# Antibody design against an Alloscardovia omnicolens helix-turn-helix protein

The target is a helix-turn-helix domain-containing protein from Alloscardovia omnicolens, or possibly one domain of it.

Target sequence: MFNEEPHYELTVRRELSEFICTTTALMDSLVQHNQPERSSQNLLHEQRVQQLLNHIHTHFDETITLDSLAALISVSPSEVLRCFKAVIGLSPIRYVKNYRLHSAAHLLSDTDYPIRTVYEMCGFDDSSYFSKSFKEVYGKSPREYRSKQ

The binder is an antibody Fv with a heavy chain (HC) and a light chain (LC).

Starting design: VH: DVQLQESGPSLVKPSQTLSLTCSVTGDSISKKRWSWIRKFPGNRLEYMGFVNRHGVTFYNPSLKSRISITRDTSKNQYYLDLNSVTTEDTATYYCANGYIEYWGQGTLVTVSA VL: DIVLTQSPATLSVTPGNSVSLSCRASQSYGNYLHWYQQKSHESPRLLIKYATYLESGIPSRFSGSGSGTDFTLSINSVETEDFGMYFCQQYGFLFPTFGGGTKLEIK

Modelled complex:
Amino acid sequence: MFNEEPHYELTVRRELSEFICTTTALMDSLVQHNQPERSSQNLLHEQRVQQLLNHIHTHFDETITLDSLAALISVSPSEVLRCFKAVIGLSPIRYVKNYRLHSAAHLLSDTDYPIRTVYEMCGFDDSSYFSKSFKEVYGKSPREYRSKQ
Amino acid sequence: DVQLQESGPSLVKPSQTLSLTCSVTGDSISKKRWSWIRKFPGNRLEYMGFVNRHGVTFYNPSLKSRISITRDTSKNQYYLDLNSVTTEDTATYYCANGYIEYWGQGTLVTVSA
Amino acid sequence: DIVLTQSPATLSVTPGNSVSLSCRASQSYGNYLHWYQQKSHESPRLLIKYATYLESGIPSRFSGSGSGTDFTLSINSVETEDFGMYFCQQYGFLFPTFGGGTKLEIK
Repeated sequence: MFNEEPHYELTVRRELSEFICTTTALMDSLVQHNQPERSSQNLLHEQRVQQLLNHIHTHFDETITLDSLAALISVSPSEVLRCFKAVIGLSPIRYVKNYRLHSAAHLLSDTDYPIRTVYEMCGFDDSSYFSKSFKEVYGKSPREYRSKQ
Repeated sequence: DVQLQESGPSLVKPSQTLSLTCSVTGDSISKKRWSWIRKFPGNRLEYMGFVNRHGVTFYNPSLKSRISITRDTSKNQYYLDLNSVTTEDTATYYCANGYIEYWGQGTLVTVSA
Repeated sequence: DIVLTQSPATLSVTPGNSVSLSCRASQSYGNYLHWYQQKSHESPRLLIKYATYLESGIPSRFSGSGSGTDFTLSINSVETEDFGMYFCQQYGFLFPTFGGGTKLEIK
């Protein structure tokens, strides 16, 4: 299926990586629009949230919980929730779901992987939950999204 | 606390299949992504691929027709099979967690007639 | 995929002096660049995560900097145990890529 020239493979990987960078910037912008007092951010909260974002953006295919994020930065789960909401405006778990969905949308567009492979690569465990969540965000089922370019 | 240990033959003949085992202690392989990496003579590193918590694999395109990564969660082990090896596959093979934070000790595999 | 170019290929230094090692990415994937050290007969060891975050247990004479496509590992006052290979590695979406390495050796 792939040709022998490495440029094809490098091009596909570059497009997927650019999506993740773009999706991260978009999510940060949308979250900031939902926060009424963004200018009063706590510097400690920002440092903690950056560590959590680094982890989420590189480990999103693994199970992520408030407890696992709390262990990562050595705070309580309640503190994770507070600082993440203060900086991002969403719960960490809602943010992870959205990140996984955007990653899945790019795989659906850029590859021919089976839909099950796509959502399992993105950290979803359940077909029905993935399809419902995807439709909630994109207005289409994963199959419809892929077929309509 | 997590430890990874490679095992398998140190010598493989050309055209045969190189088969390695990674034994993991201190964590369950069923919940995470796990990787294979190799280092050639001359110190070039090559990422070979991963298997994730759903058993989904992703392989380096240069190896795709020859590589297979599998796992046995009951033994807490995952495996590398590399088919149709040549002398160019001589390397030190490492297992690592999927995000390359912990490495095994490495095992040198020589492909020689 | 991303191409990581490390320079110089070999760097000779007298212990006590400071050095900087370069890693240039062919395109930006954010700051998900890691640095590893590999001494003779050892496995690679993670030094720096996400371009700038020092891994626990790594001496503070190591530091990482840079963003976008240009990244630097700095070693302030090199010690004899620091000689060996240094690799950068970029986390892309699904497929990490390694640089060609820099050998740090005694002058």

The site combines a helical surface around Asn54 and Thr58, an acidic loop carrying Asp61 and Glu62, and a stretch from Glu120 to Asp125. Binder residues are labelled HC or LC, and unlabelled residues belong to the target. Numbering is sequential along each chain.

All structures and binding effects here are computed estimates that await experimental confirmation. Each trial modifies the incumbent, the best design so far.

## Trial 1: HC arginine 53 to serine, HC valine 56 to asparagine

With these replacements, the antibody is predicted to bind about equally well. HC Ser53 gives up the salt bridge to Asp125 and hydrogen bonds to the Asp61 and Gly123 backbones. HC Asn56 trades packing for a hydrogen bond to Glu120, which may compensate. The incumbent stays.

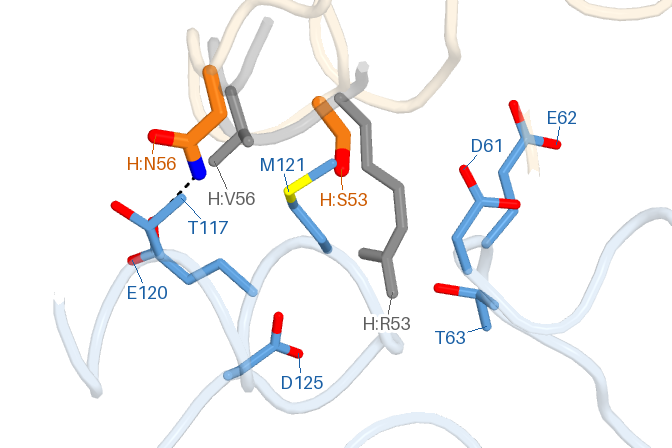
HC arginine 53 to serine and HC valine 56 to asparagine near Asp61, Glu120 and Asp125, with old side chains gray, new ones orange and target residues blue. Here and below, any dashes link polar atoms that lie close in one sampled model; the text goes by what most predictions agree on, which may be fewer bonds.

## Trial 2: HC arginine 33 to phenylalanine, LC tyrosine 53 to methionine

This pair is expected to bind far more loosely than the incumbent. HC Arg33 normally pairs with Asp61, while LC Tyr53 rests against Gln51. The variant cannot be placed reliably, so losing the salt bridge is only a plausible cause.

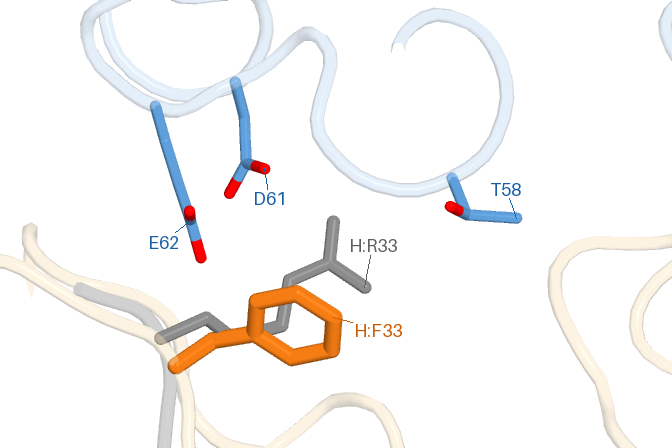
HC arginine 33 to phenylalanine near Asp61 and Glu62.

## Trial 3: HC arginine 53 to serine, HC histidine 54 to tyrosine, LC tyrosine 29 to alanine, LC tyrosine 50 to asparagine

The computed effect is strongly unfavorable, and no dependable complex emerges. In the incumbent, both HC residues engage Asp125, LC Tyr50 hydrogen-bonds to Thr58, and LC Tyr29 is peripheral. Disturbing two patches at once may be too much.

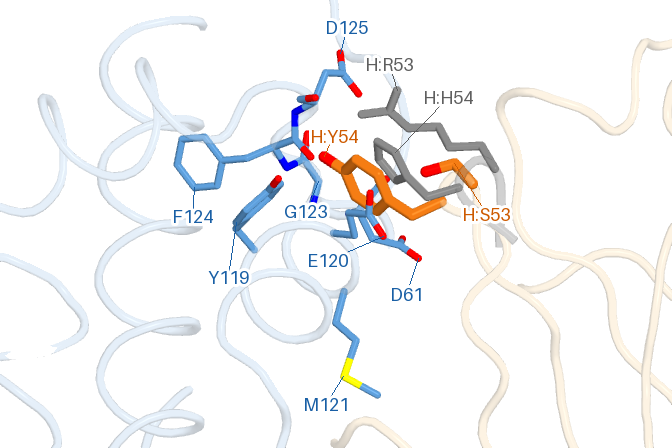
HC histidine 54 to tyrosine and HC arginine 53 to serine, overlaid on the earlier pose near Glu120 and Asp125.

## Trial 4: HC histidine 54 to tryptophan, LC tyrosine 32 to glutamate

Edited this way, the antibody is predicted to bind much less strongly. Its placement is uncertain, but tryptophan may crowd the spot where HC His54 bonds to Glu120, Phe124 and Asp125. Glutamate also lacks the ring that LC Tyr32 lays against His57 and Thr58.

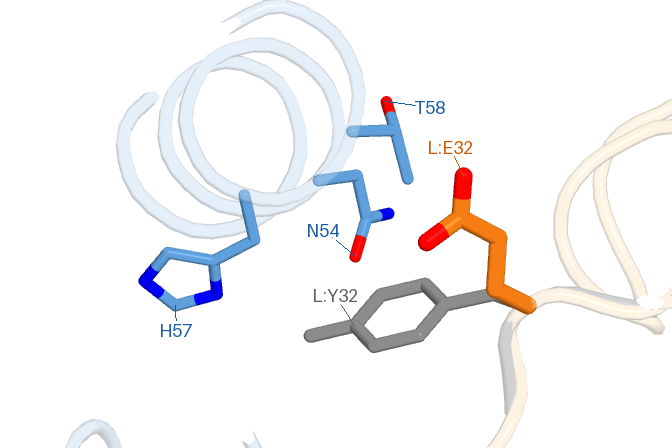
LC tyrosine 32 to glutamate, overlaid on the earlier pose near His57 and Thr58.

## Trial 5: HC phenylalanine 58 to tyrosine, LC tyrosine 29 to phenylalanine, LC tyrosine 53 to leucine, LC phenylalanine 93 to tryptophan

In predicted binding, this set is neither a gain nor a loss. LC Trp93 loses Ile20 but still covers Leu16, Phe60, Ser103 and Leu107, suggesting that this mostly nonpolar patch accepts either ring. The other replacements loosen contacts, including those with Met121 and Gln51. The starting design remains the incumbent.

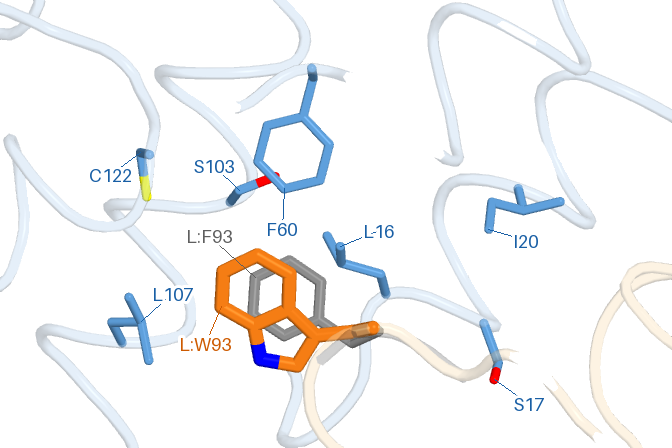
LC phenylalanine 93 to tryptophan near Leu16, Phe60 and Leu107.

## Trial 6: HC histidine 54 to asparagine, LC tyrosine 50 to leucine

If these replacements are made, the antibody is expected to bind better, and both are kept. HC Asn54 retains Glu120 packing and the Asp125 hydrogen bond, but loses two bonds to the target backbone. LC Leu50 still meets Asn54 and Thr58, without tyrosine's hydrogen bond. The gain may come from a shifted pose that pairs the backbones of HC Lys31 and Thr63.

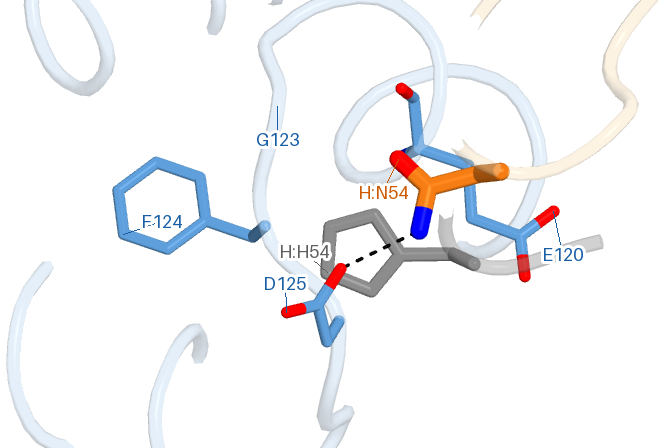
HC histidine 54 to asparagine near Glu120 and Asp125.

## Trial 7: LC leucine 50 to tyrosine, LC tyrosine 91 to leucine

This variant is modelled as tighter than the incumbent and takes its place. Restoring LC Tyr50 recovers the Thr58 hydrogen bond, and LC Leu91 grazes Thr58 where tyrosine has no lasting contact. The hydroxyl plausibly helps, but the antibody also docks differently, and neither replacement is isolated.

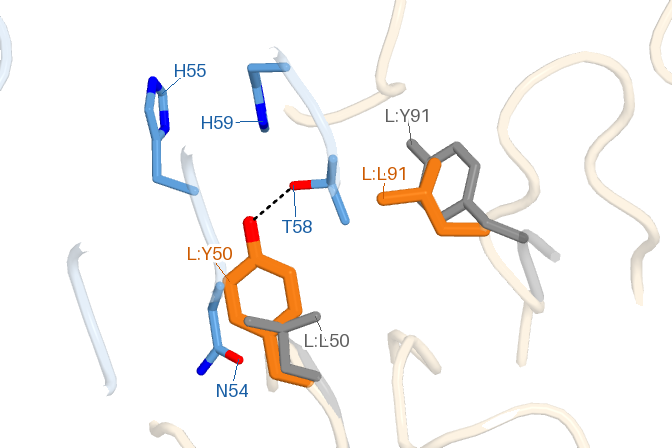
LC leucine 50 to tyrosine and LC tyrosine 91 to leucine near Asn54 and Thr58, with the old binder overlaid on the new pose.

## Trial 8: LC tyrosine 29 to histidine, LC leucine 91 to isoleucine, LC phenylalanine 93 to proline, LC phenylalanine 95 to isoleucine

The predicted effect is unfavorable. LC Phe93 lies against Phe60 and Met121, whereas proline only brushes Leu16. That lost nonpolar packing probably outweighs the new contact between LC His29 and Arg13. The isoleucines change contacts little.

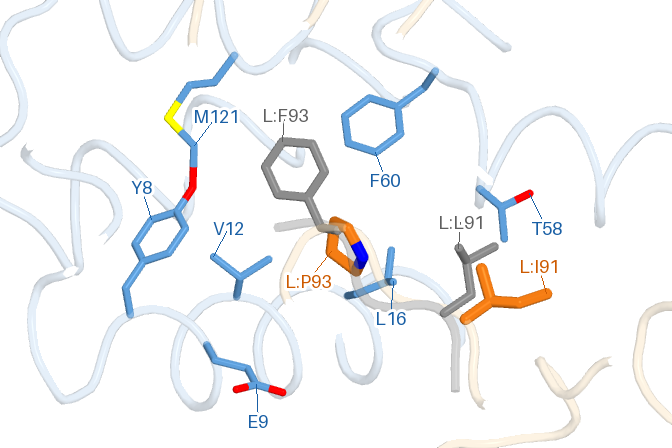
LC phenylalanine 93 to proline and LC leucine 91 to isoleucine near Thr58, Phe60 and Met121.

## Trial 9: HC asparagine 52 to tryptophan, LC tyrosine 50 to phenylalanine

So edited, the antibody is expected to bind far less strongly. HC Trp52 presses against Asp61 and Glu120 but loses the bond to the Glu120 backbone, and LC Phe50 cannot hydrogen-bond to Thr58. The pose shifts, perhaps from tryptophan's bulk, breaking further HC hydrogen bonds to Asp61, Glu62 and Thr63.

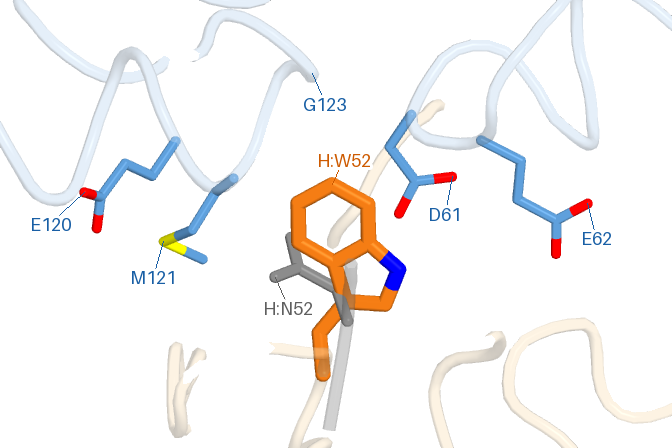
HC asparagine 52 to tryptophan near Asp61 and Glu120.

## Trial 10: HC arginine 53 to asparagine, HC asparagine 54 to tyrosine, HC phenylalanine 58 to tyrosine, LC leucine 94 to threonine

For computed binding, this is a large step backward. HC Asn53 loses the Asp125 salt bridge, LC Thr94 loses Met121, and the backbone pairing with Thr63 disappears. HC Tyr54 bonds to the Gly123 backbone and HC Tyr58 reaches Tyr113, apparently without making up the difference.

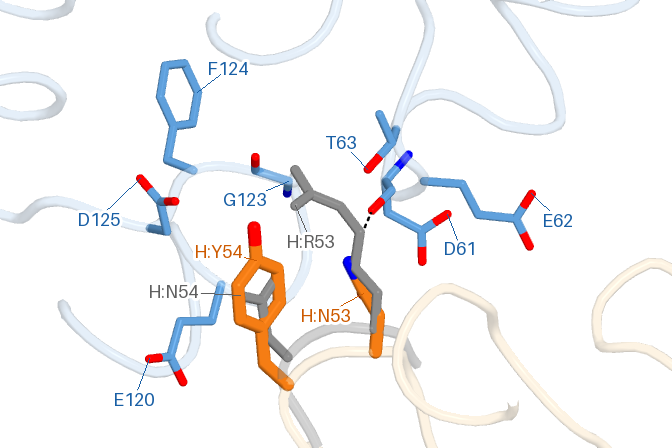
HC arginine 53 to asparagine and HC asparagine 54 to tyrosine near Gly123 and Asp125.

## Trial 11: LC glutamine 27 to arginine, LC tyrosine 29 to proline

With this pair, the antibody is predicted to bind about as well, so the incumbent stays. LC Arg27 skims His7, and LC Pro29 exchanges a faint contact with Ser17 for one with Leu10. These positions seem too peripheral to matter much.

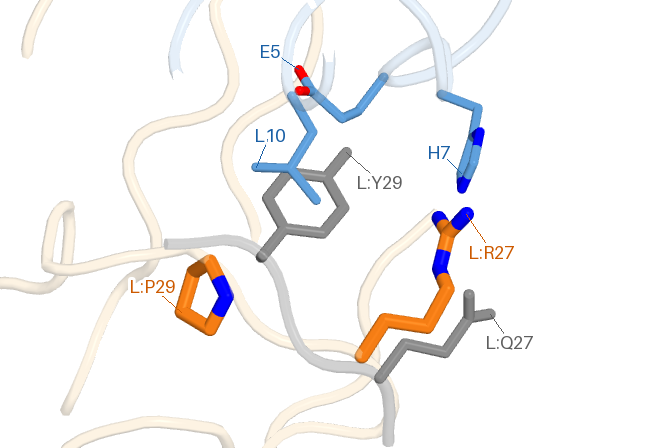
LC tyrosine 29 to proline and LC glutamine 27 to arginine near His7 and Leu10, with the old binder overlaid on the new pose.

## Trial 12: HC arginine 53 to glutamine, HC asparagine 54 to serine, LC glutamine 27 to leucine, LC tyrosine 32 to proline

This variant is modelled as far looser than the incumbent. Both HC positions release Asp125, and the Thr63 backbone pairing is lost. LC Pro32 keeps Thr58 but gives up Ile20 and the His57 hydrogen bond, while LC Leu27 stays out of contact. The losses probably add up across both chains.

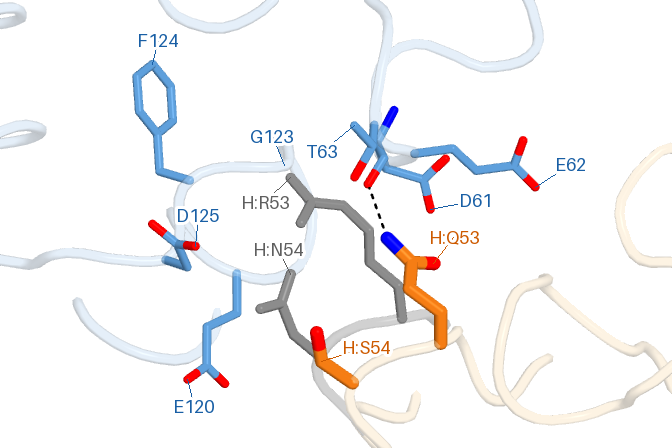
HC arginine 53 to glutamine and HC asparagine 54 to serine near Asp61 and Asp125.

## Trial 13: LC tyrosine 50 to serine, LC leucine 91 to threonine

The expected effect on binding is unfavorable. LC Ser50 retains a hydroxyl but seems too short to bond to Thr58, and it only grazes Asn54. LC Thr91 also loses leucine's light touch on Thr58.

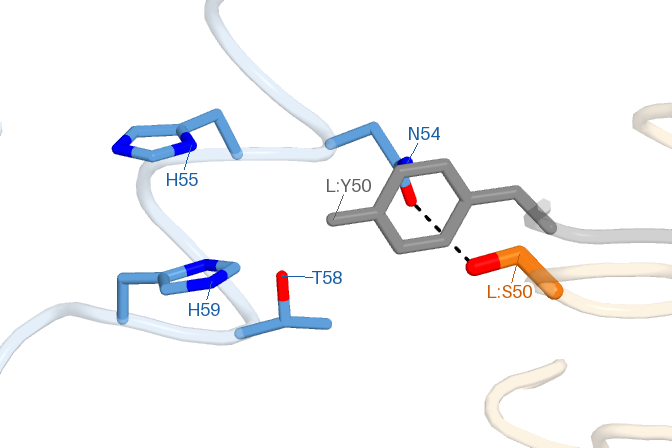
LC tyrosine 50 to serine near Asn54 and Thr58.

## Trial 14: HC arginine 53 to lysine, LC tyrosine 53 to phenylalanine

After these replacements, the antibody is predicted to bind more strongly, and both carry forward. HC Lys53 preserves the Asp125 salt bridge and the Gly123 backbone bond, still near the like-charged Arg100. LC Phe53 rests on Gln51 as tyrosine does. The pose shifts, but the contacts do not clearly explain the gain.

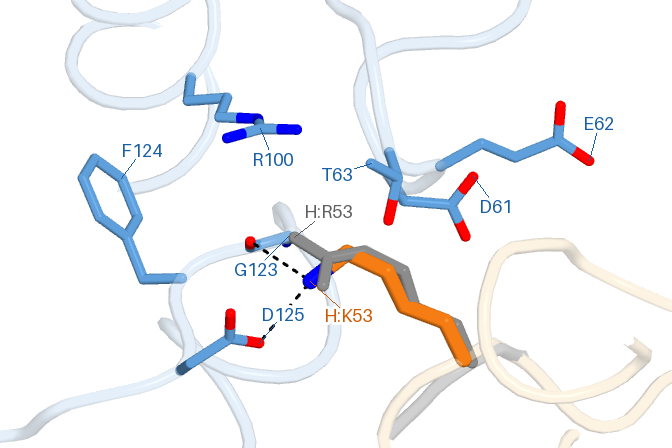
HC arginine 53 to lysine near Arg100, Gly123 and Asp125.

## Trial 15: HC lysine 31 to isoleucine, HC isoleucine 100 to glycine, LC glycine 30 to serine, LC phenylalanine 95 to leucine

In predicted binding, this set improves on the incumbent and is kept. HC Ile31 maintains the Thr63 packing and backbone bond, and the other replaced positions make little or no contact. Elsewhere, LC Tyr32 gains Asn54 while HC Tyr99 loses a bond to the Thr58 backbone. The source of the gain is unclear.

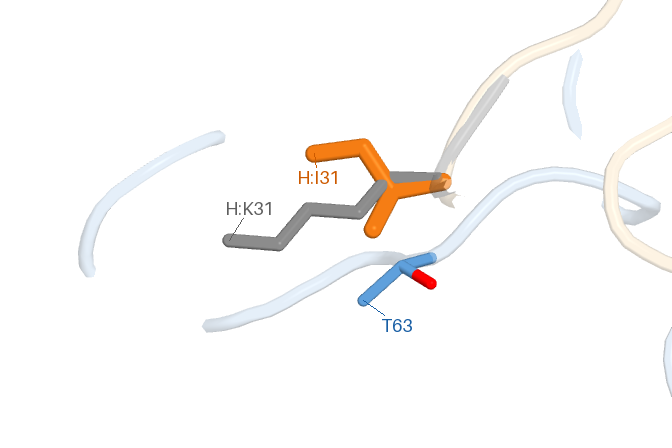
HC lysine 31 to isoleucine beside Thr63.

## The resulting design

The best design carries forward trials 6, 7, 14 and 15 and is predicted to bind far better than the start. It differs by HC Ile31, HC Lys53, HC Asn54, HC Gly100, LC Ser30, LC Phe53, LC Leu91 and LC Leu95.

Final design: VH: DVQLQESGPSLVKPSQTLSLTCSVTGDSISIKRWSWIRKFPGNRLEYMGFVNKNGVTFYNPSLKSRISITRDTSKNQYYLDLNSVTTEDTATYYCANGYGEYWGQGTLVTVSA VL: DIVLTQSPATLSVTPGNSVSLSCRASQSYSNYLHWYQQKSHESPRLLIKYATFLESGIPSRFSGSGSGTDFTLSINSVETEDFGMYFCQQLGFLLPTFGGGTKLEIK

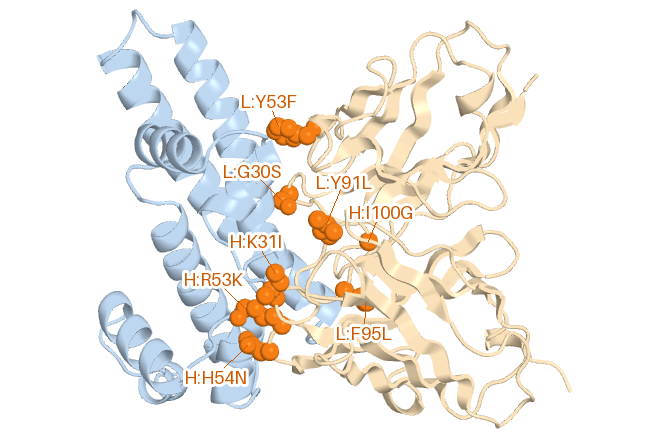
The whole complex, with the target pale blue, the binder pale orange and side chains that differ from the start as orange spheres.

## What this target wants from a binder

At the acidic loops, the predictions favor positive charges and compact polar groups: HC Arg33 for Asp61, lysine or arginine at HC position 53 for Asp125, and HC Asn52 and HC Asn54 beside Glu120. HC position 31 holds Thr63 through its backbone with either lysine or isoleucine. HC Tyr99 and HC Glu101 bond to Asp61 and His59, although neither is varied.

Along the helices, the predictions favor aromatic rings: LC Tyr32 and LC Tyr50 pack while hydrogen-bonding to His57 and Thr58, and LC Phe93 covers Phe60. Nonpolar LC Leu94 meets Met121.

Because every trial combines replacements, the cautions are inferences. The predictions argue against large rings at HC positions 33, 52 and 54, proline at LC positions 32 and 93, glutamate at LC position 32, and short polar side chains at LC position 50.